# A minibinder on the strands and helices of a DUF4255 protein

The surface covered by this binder combines β-strands with neighboring helices and a loop. It offers aliphatic side chains for packing, polar and charged groups among them, and a strand backbone available for hydrogen bonding. It belongs to a DUF4255 domain-containing protein from an uncultured Litoreibacter species, and the binder is a helical miniprotein of 63 residues. All structures here are predicted, and each effect reflects a model's rating of the interface rather than a measurement.

Target sequence: MIQQTILFIEKRLNQYLMSRFPSASDWVVTSSVTGPGGTPPLATNNKIVLTLVNIERDATATATHPKSKVEDKSIAKMNPAMRINLDILVSAQFETNYSDGLVLLSAALGFFQGSSHYTASSAPDLPQGLDKLTTEWVDQNRQELHNLWTVLGGKYMPSMMFKLRMLSVQENWVTEDVPIITGTSSDVVP

Starting binder: SDEFTPEEMADLILDAFGGNVTAALNVLRAYAANPDSDVKKKFAKMSDEEMIDMLERVKKARQ

This is the structural model for those sequences.
């Protein structure tokens, strides 16, 4: 669910940027900003990069969850009607093409301002089992930003932070609590 | 708010990345960068090797 949600935003953002700035290759990639050995992954060069940096559970209001079959450690097992928030760092990894990076990052802000709410009916390509997705700007203070980039091990690059709020309503989206066991994406860091 | 336990957080991140421990480690590092909860503080005190050991234990328990 989480990976597919991030890839949904990647696809929509890339479509938006490509319509405004046509290119032979995609503008957006989902990746860490630092690869093995502390250097940026090659796949992030001259890209807008989406990086997952926090996951949190939103407060459950008054909803009561129906019980289903349970495995001890799976989050999907018992909270089908749950709210998960993702903090996504959106960075412009343009070392030599810095001004191009700023233009694309500014356009990315325009995308998020214009497209901040998604439902299963309004966005047919929303991941299966996700009923609603919203995005909102997150202010970062200087100390938190410093701490984040220090831990990421990369050079600071122009960036912004968005919170993705996921709402999933139960209705049999977790059948028999079978874990995902296949790695289908090629998350190759060259 | 309700927080995930350390093992629940590790499991969630592993599941999100198809059991890729390297990808999960990168997310755990970022998650603990600004530790404002007991769970984040626990990860902030762990070395990369300790995080990898936890992720491998959680991955094995899923089998």

At the outset, binder F4 rests on target R57. In the binder's first helix, M9 meets target I55, L12 and A16 meet target I2, and F17 meets target L52. In its second helix, N26, V27 and A30 lie against target S32, L52 and V53, respectively, while Y31 rests on target N54 and shares a backbone hydrogen bond with target V53. The following loop reaches the target helix bearing E144, N147, L148 and V151.

Each mutant is made from the best design so far, called the template, and compared with it. Mutations carry forward only when a mutant becomes the template, and they always refer to binder positions.

## 1. M9W and L12M

Two hydrophobic residues of the first helix change: M9, which lies against target I55, and L12, which lies against target I2. The pair is computed to be strongly unfavorable. The model can no longer place the binder reliably. A rigid indole may be too large for the space a flexible methionine occupies, although losing the branched leucine could also matter.

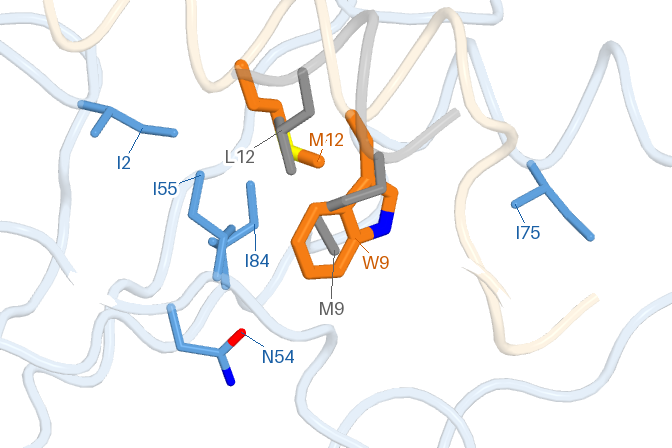
Binder M9W and L12M near target I2, N54, I55 and I84, with old side chains gray, new ones orange and target residues blue. Throughout, dashed lines are the polar contacts of just the one model drawn; the discussion ignores those that don't recur across predictions.

## 2. E3D and F4M

In the binder's N-terminal loop, E3 only grazes target R57, whereas F4 rests against it. Mutating both is computed to be highly unfavorable, and no dependable binding geometry emerges. An aromatic ring offers a flat face to an arginine side chain, which methionine may be unable to reproduce.

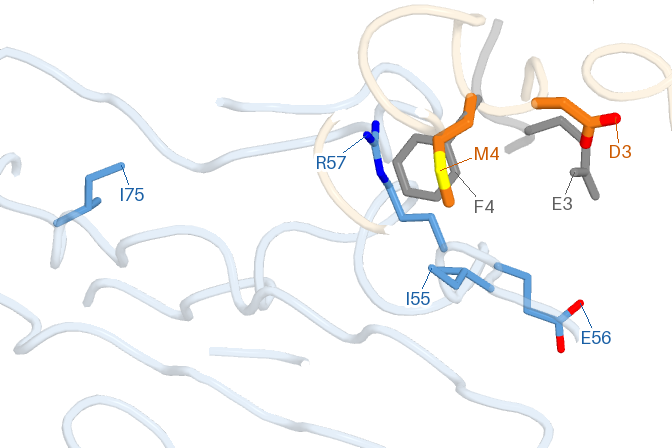
Binder F4M and E3D beside target I55, E56 and R57.

## 3. F4N and L12I

This mutant replaces the ring on target R57 with a small amide, and the leucine on target I2 with its β-branched isomer. The computed effect is very unfavorable, leaving the binder's position uncertain. Loss of F4 is shared with the previous mutant and is a plausible cause, but neither mutant isolates it.

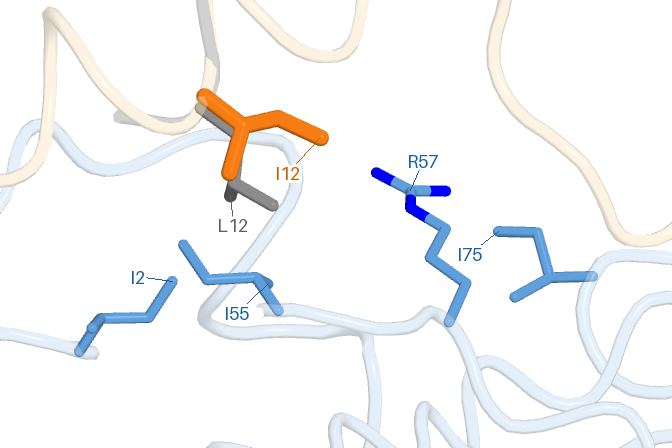
Binder L12I with target I2, I55 and R57.

## 4. R29K and D36K

R29, in the binder's second helix, brushes target V151, while D36, in the following loop, has no lasting contact. Together the mutations are computed to be favorable, and this mutant becomes the template. K29 settles against target V151, K36 forms a salt bridge with target E144, and binder F4 gains contact with target I84. Removing a negative charge near the target glutamate plausibly helps, though the added packing may contribute too.

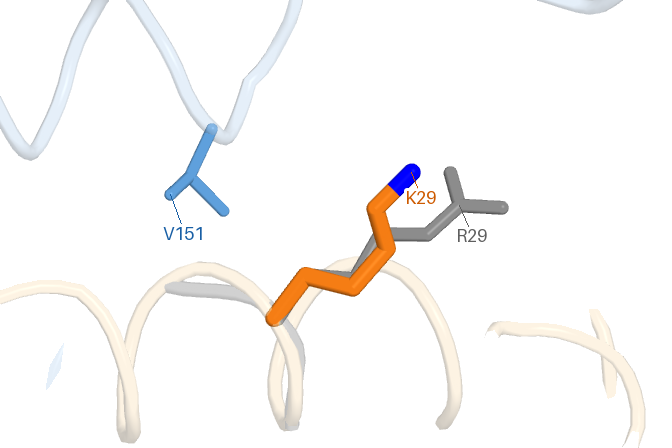
Binder R29K next to target V151.

## 5. M9A and K40G

Binder M9 covers target I55, and K40, in the third helix, donates a hydrogen bond to target N54. Cutting back both side chains is computed to be strongly unfavorable. No reliable complex is predicted. Alanine and glycine probably cannot reach the former partners, and glycine may also weaken the helix.

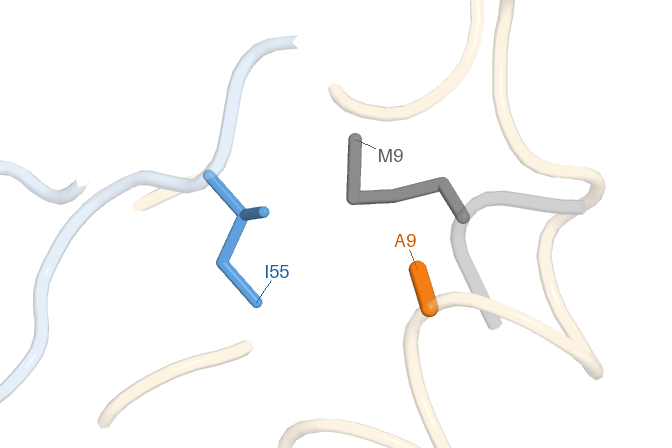
Binder M9A opposite target I55.

## 6. D2Y and K29F

Aromatic rings replace binder D2, which in the template leans on target T62, and K29, which leans on target V151. The result is computed to be highly unfavorable, with no trustworthy placement of the binder. Phenylalanine is in principle a good partner for valine, but this site may suit a slender, flexible chain better. The tyrosine's share is unknown.

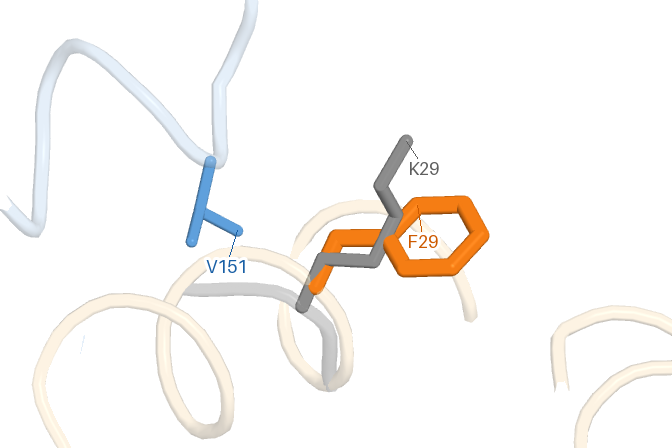
Binder K29F near target V151, with the mutant overlaid on the template's pose.

## 7. N26H and N34Y

Binder N26 touches target S32. Binder N34 nestles against target E144 and hydrogen bonds both to that residue's backbone and to target N147. Exchanging the two asparagines for rings is computed to be very unfavorable, and the binding mode becomes uncertain. Tyrosine is probably too long to reproduce the close polar contacts of the amide at position 34.

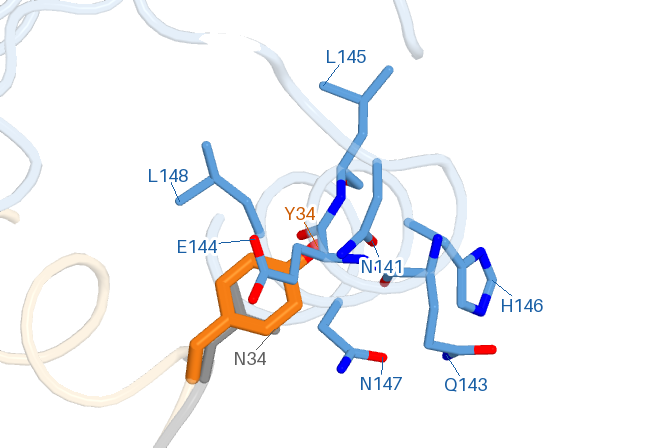
Binder N34Y, overlaid on the template's pose, among target Q143, E144, N147 and L148.

## 8. K29H and K40Q

Two binder lysines change, K29 on target V151 and K40 at its hydrogen bond to target N54. The computed effect is strongly unfavorable. H29 still lies against the valine, but Q40 hardly reaches the asparagine. The missing hydrogen bond is a likely contributor, although the mutant also gives up positive charge at both positions.

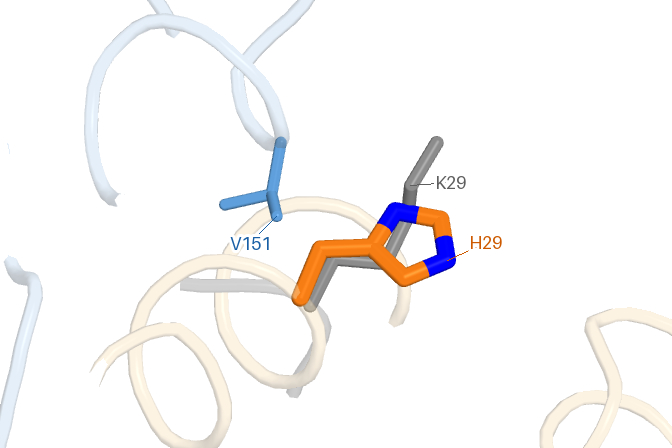
Binder K29H beside target V151.

## 9. M9F and K36R

M9F puts a ring in place of the methionine on target I55, and K36R alters the residue paired with target E144. This combination is computed to be highly unfavorable, and the model finds no convincing arrangement of the two chains. Because arginine keeps the charge, suspicion falls on position 9, where tryptophan and alanine also accompany large losses. Methionine's length and flexibility may be hard to replace.

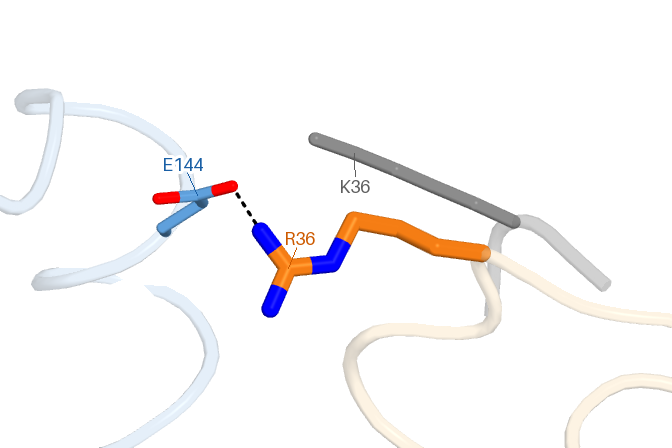
Binder K36R near target E144.

## 10. D2N and F17T

Binder D2 rests on target T62, and F17, in the first helix, rests on target L52. The two mutations are computed to be strongly favorable, and both enter the template. N2 only skims target R57, A59 and T62, while T17 lightly touches target Q3. These looser contacts do not explain the gain. Removing the bulky ring might let the helix seat better, but that cannot be separated from removing the charge at position 2.

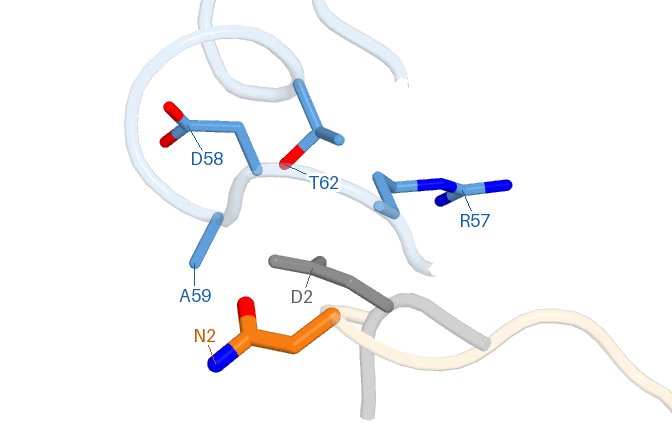
Binder D2N with target R57, D58, A59 and T62.

## 11. N26Q and E49D

The binder amide on target S32 grows by a methylene group, and E49, in the fourth helix with no stable target contact, shrinks by one. The mutant is computed to be about neutral, so the template stays. Q26 keeps the contact with the serine and D49 remains unengaged, suggesting that both sites tolerate conservative changes.

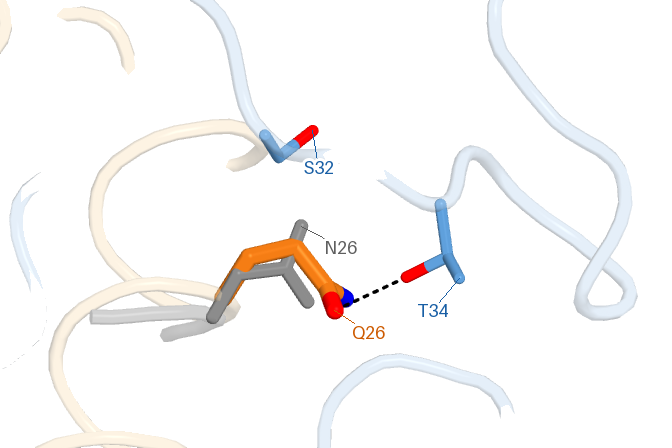
Binder N26Q beside target S32 and T34.

## 12. T17A and K36D

T17A trims a side chain that grazes target Q3, and K36D reverses the charge facing target E144. Here the computed effect is unfavorable. A17 retains the light touch, whereas D36 loses the salt bridge and makes no lasting contact. Repulsion between the two carboxylates is a reasonable explanation and agrees with mutant 4.

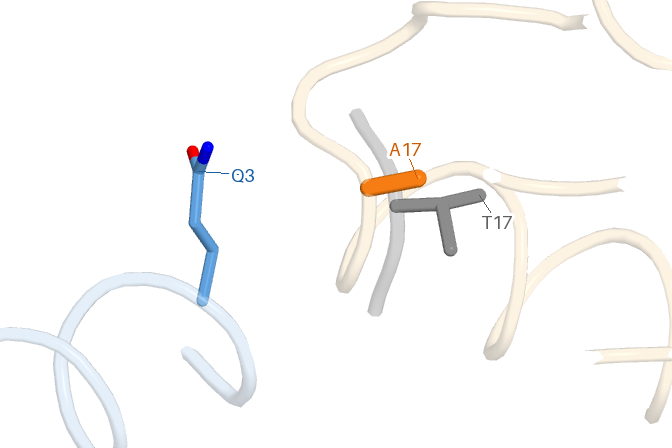
Binder T17A next to target Q3.

## 13. A33H and A61D

The binder's loop residue A33 fits against target L148 and V151, while A61, in the fourth helix, has no regular partner on the target. Replacing both is computed to be very unfavorable. H33 touches the same residues and D61 stays out of contact, but binder N34 loses its packing on target E144 and its hydrogen bonds to target E144 and N147. The larger histidine probably displaces the loop, keeping its own contacts at its neighbor's expense.

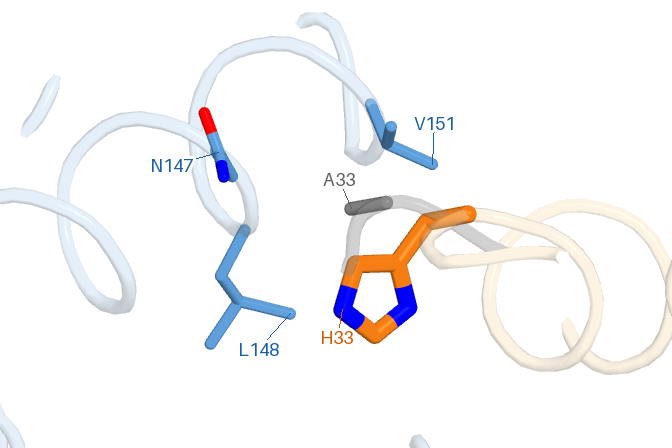
Binder A33H with target N147, L148 and V151.

## 14. L12V and A16V

In the template, binder L12 spans target I2 and I55, and A16 also meets target I2. Valine at both positions is computed to be unfavorable. V12 scarcely reaches either isoleucine. V16 keeps its contact and adds target L52 and a backbone hydrogen bond to target Q3, while binder N2 gains a backbone hydrogen bond to target R57. The lost leucine packing may outweigh these additions, and β-branched residues also tend to destabilize helices.

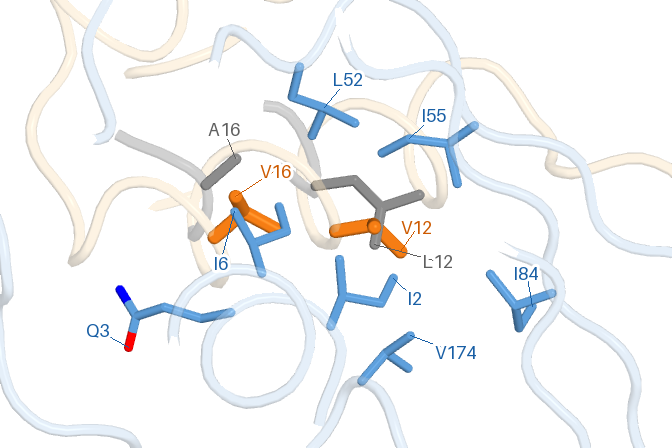
Binder A16V and L12V among target I2, Q3, L52 and I55.

## 15. E7T and K29W

Binder E7, in the first helix, has no consistent target contact, and K29 only brushes target V151 in the current template. The mutant is computed to be strongly unfavorable. T7 and W29 show essentially the same contacts as before, so these offer no explanation. Every mutant with a ring at position 29 fares poorly, but threonine's low helix propensity could also play a part.

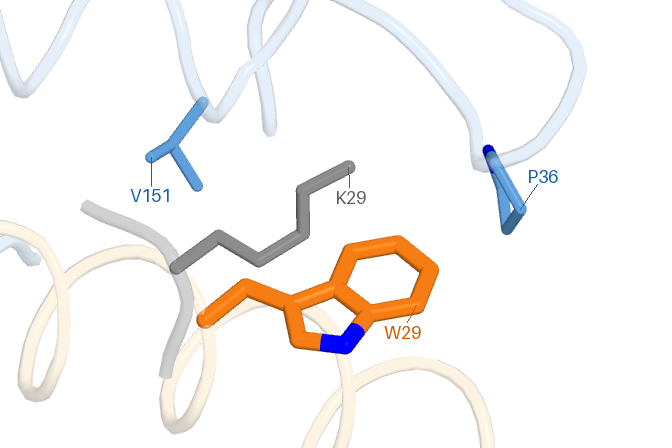
Binder K29W near target P36 and V151.

## 16. D11M and K36N

D11M alters a first-helix residue without a stable target partner, and K36N replaces the lysine that pairs with target E144. The computed effect is roughly neutral, and the template is kept. Neither new side chain holds a contact, though binder N2 gains a backbone hydrogen bond to target R57. Unless the other changes compensate, the salt bridge seems dispensable: avoiding an acid at position 36 may matter more than supplying a base.

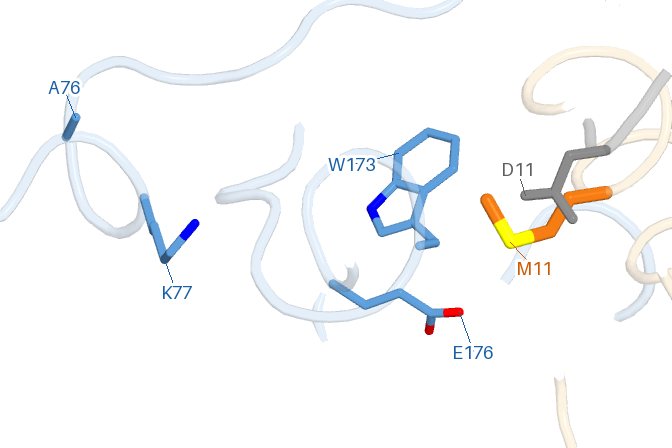
Binder D11M with target A76, K77, W173 and E176.

## 17. D11E and N34S

The unengaged binder D11 is lengthened, while N34, which hydrogen bonds to target N147 and the backbone of target E144, is shortened. This pair is computed to be unfavorable. Neither E11 nor S34 maintains a contact. Binder A33 also loses target L148, and binder Y31 loses its backbone bond to target V53. Serine appears too short to secure the loop, and the loosening may spread to the adjoining helix.

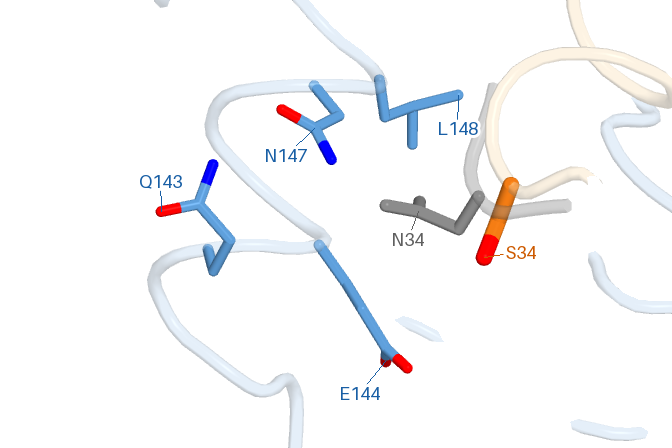
Binder N34S near target Q143, E144, N147 and L148.

## 18. D15E and A30V

Binder D15, in the first helix, skims target Q3, and A30, in the second, sits against target V53. Enlarging both is computed to be unfavorable. E15 lies against target M1 and I2 and hydrogen bonds to their backbone, and V30 adds target L148 and L152 to its contacts. However, the backbone bond between binder Y31 and target V53 disappears. Valine may wedge the helix away from the strand, at a cost the added contacts do not repay.

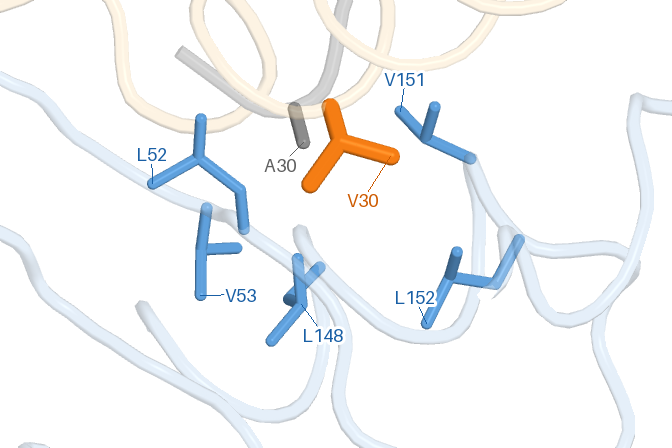
Binder A30V among target L52, V53, L148, V151 and L152.

## The resulting design and the target's preferences

The best design overall is mutant 10, which carries D2N, F17T, R29K and D36K. Its interface is confidently predicted and is computed to be much more favorable than that of the starting binder.

Final binder: SNEFTPEEMADLILDATGGNVTAALNVLKAYAANPKSDVKKKFAKMSDEEMIDMLERVKKARQ

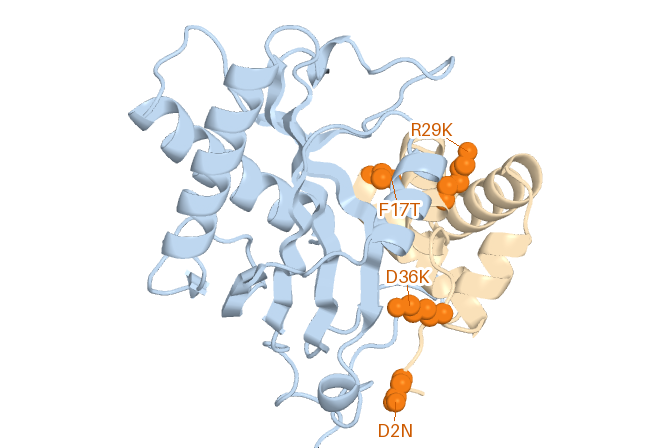
The final complex, with the target pale blue, the binder pale orange and side chains that differ from the start as orange spheres.

Because the mutations come in pairs, preferences at single positions remain inferences. Along the target's strands and N-terminal helix, the predictions favor closely fitted hydrophobic side chains: binder F4 against target E56, R57 and I84, a flexible M9 on target I55, and L12 spanning target I2 and I55. Binder A16 and V27 complete this surface on target I2 and L52, respectively. Threonine at binder position 17, together with asparagine at 2, is preferred to the original ring and acid.

Near the target's E144 helix, the predictions favor alanine at binder positions 30 and 33. Their small size appears to preserve the backbone bond from binder Y31 to target V53 and the bonds from binder N34 to target E144 and N147. Lysine suits position 40, where it reaches target N54, and position 29, beside target V151. Position 36 appears to accept lysine or a neutral amide.

The predictions argue against rings at binder positions 9, 29, 33 and 34, shorter side chains at 9, 12, 34 and 40, loss of the ring at 4, and an acid facing target E144. They favor preserving the existing hydrogen bonds over adding bulk for extra contact.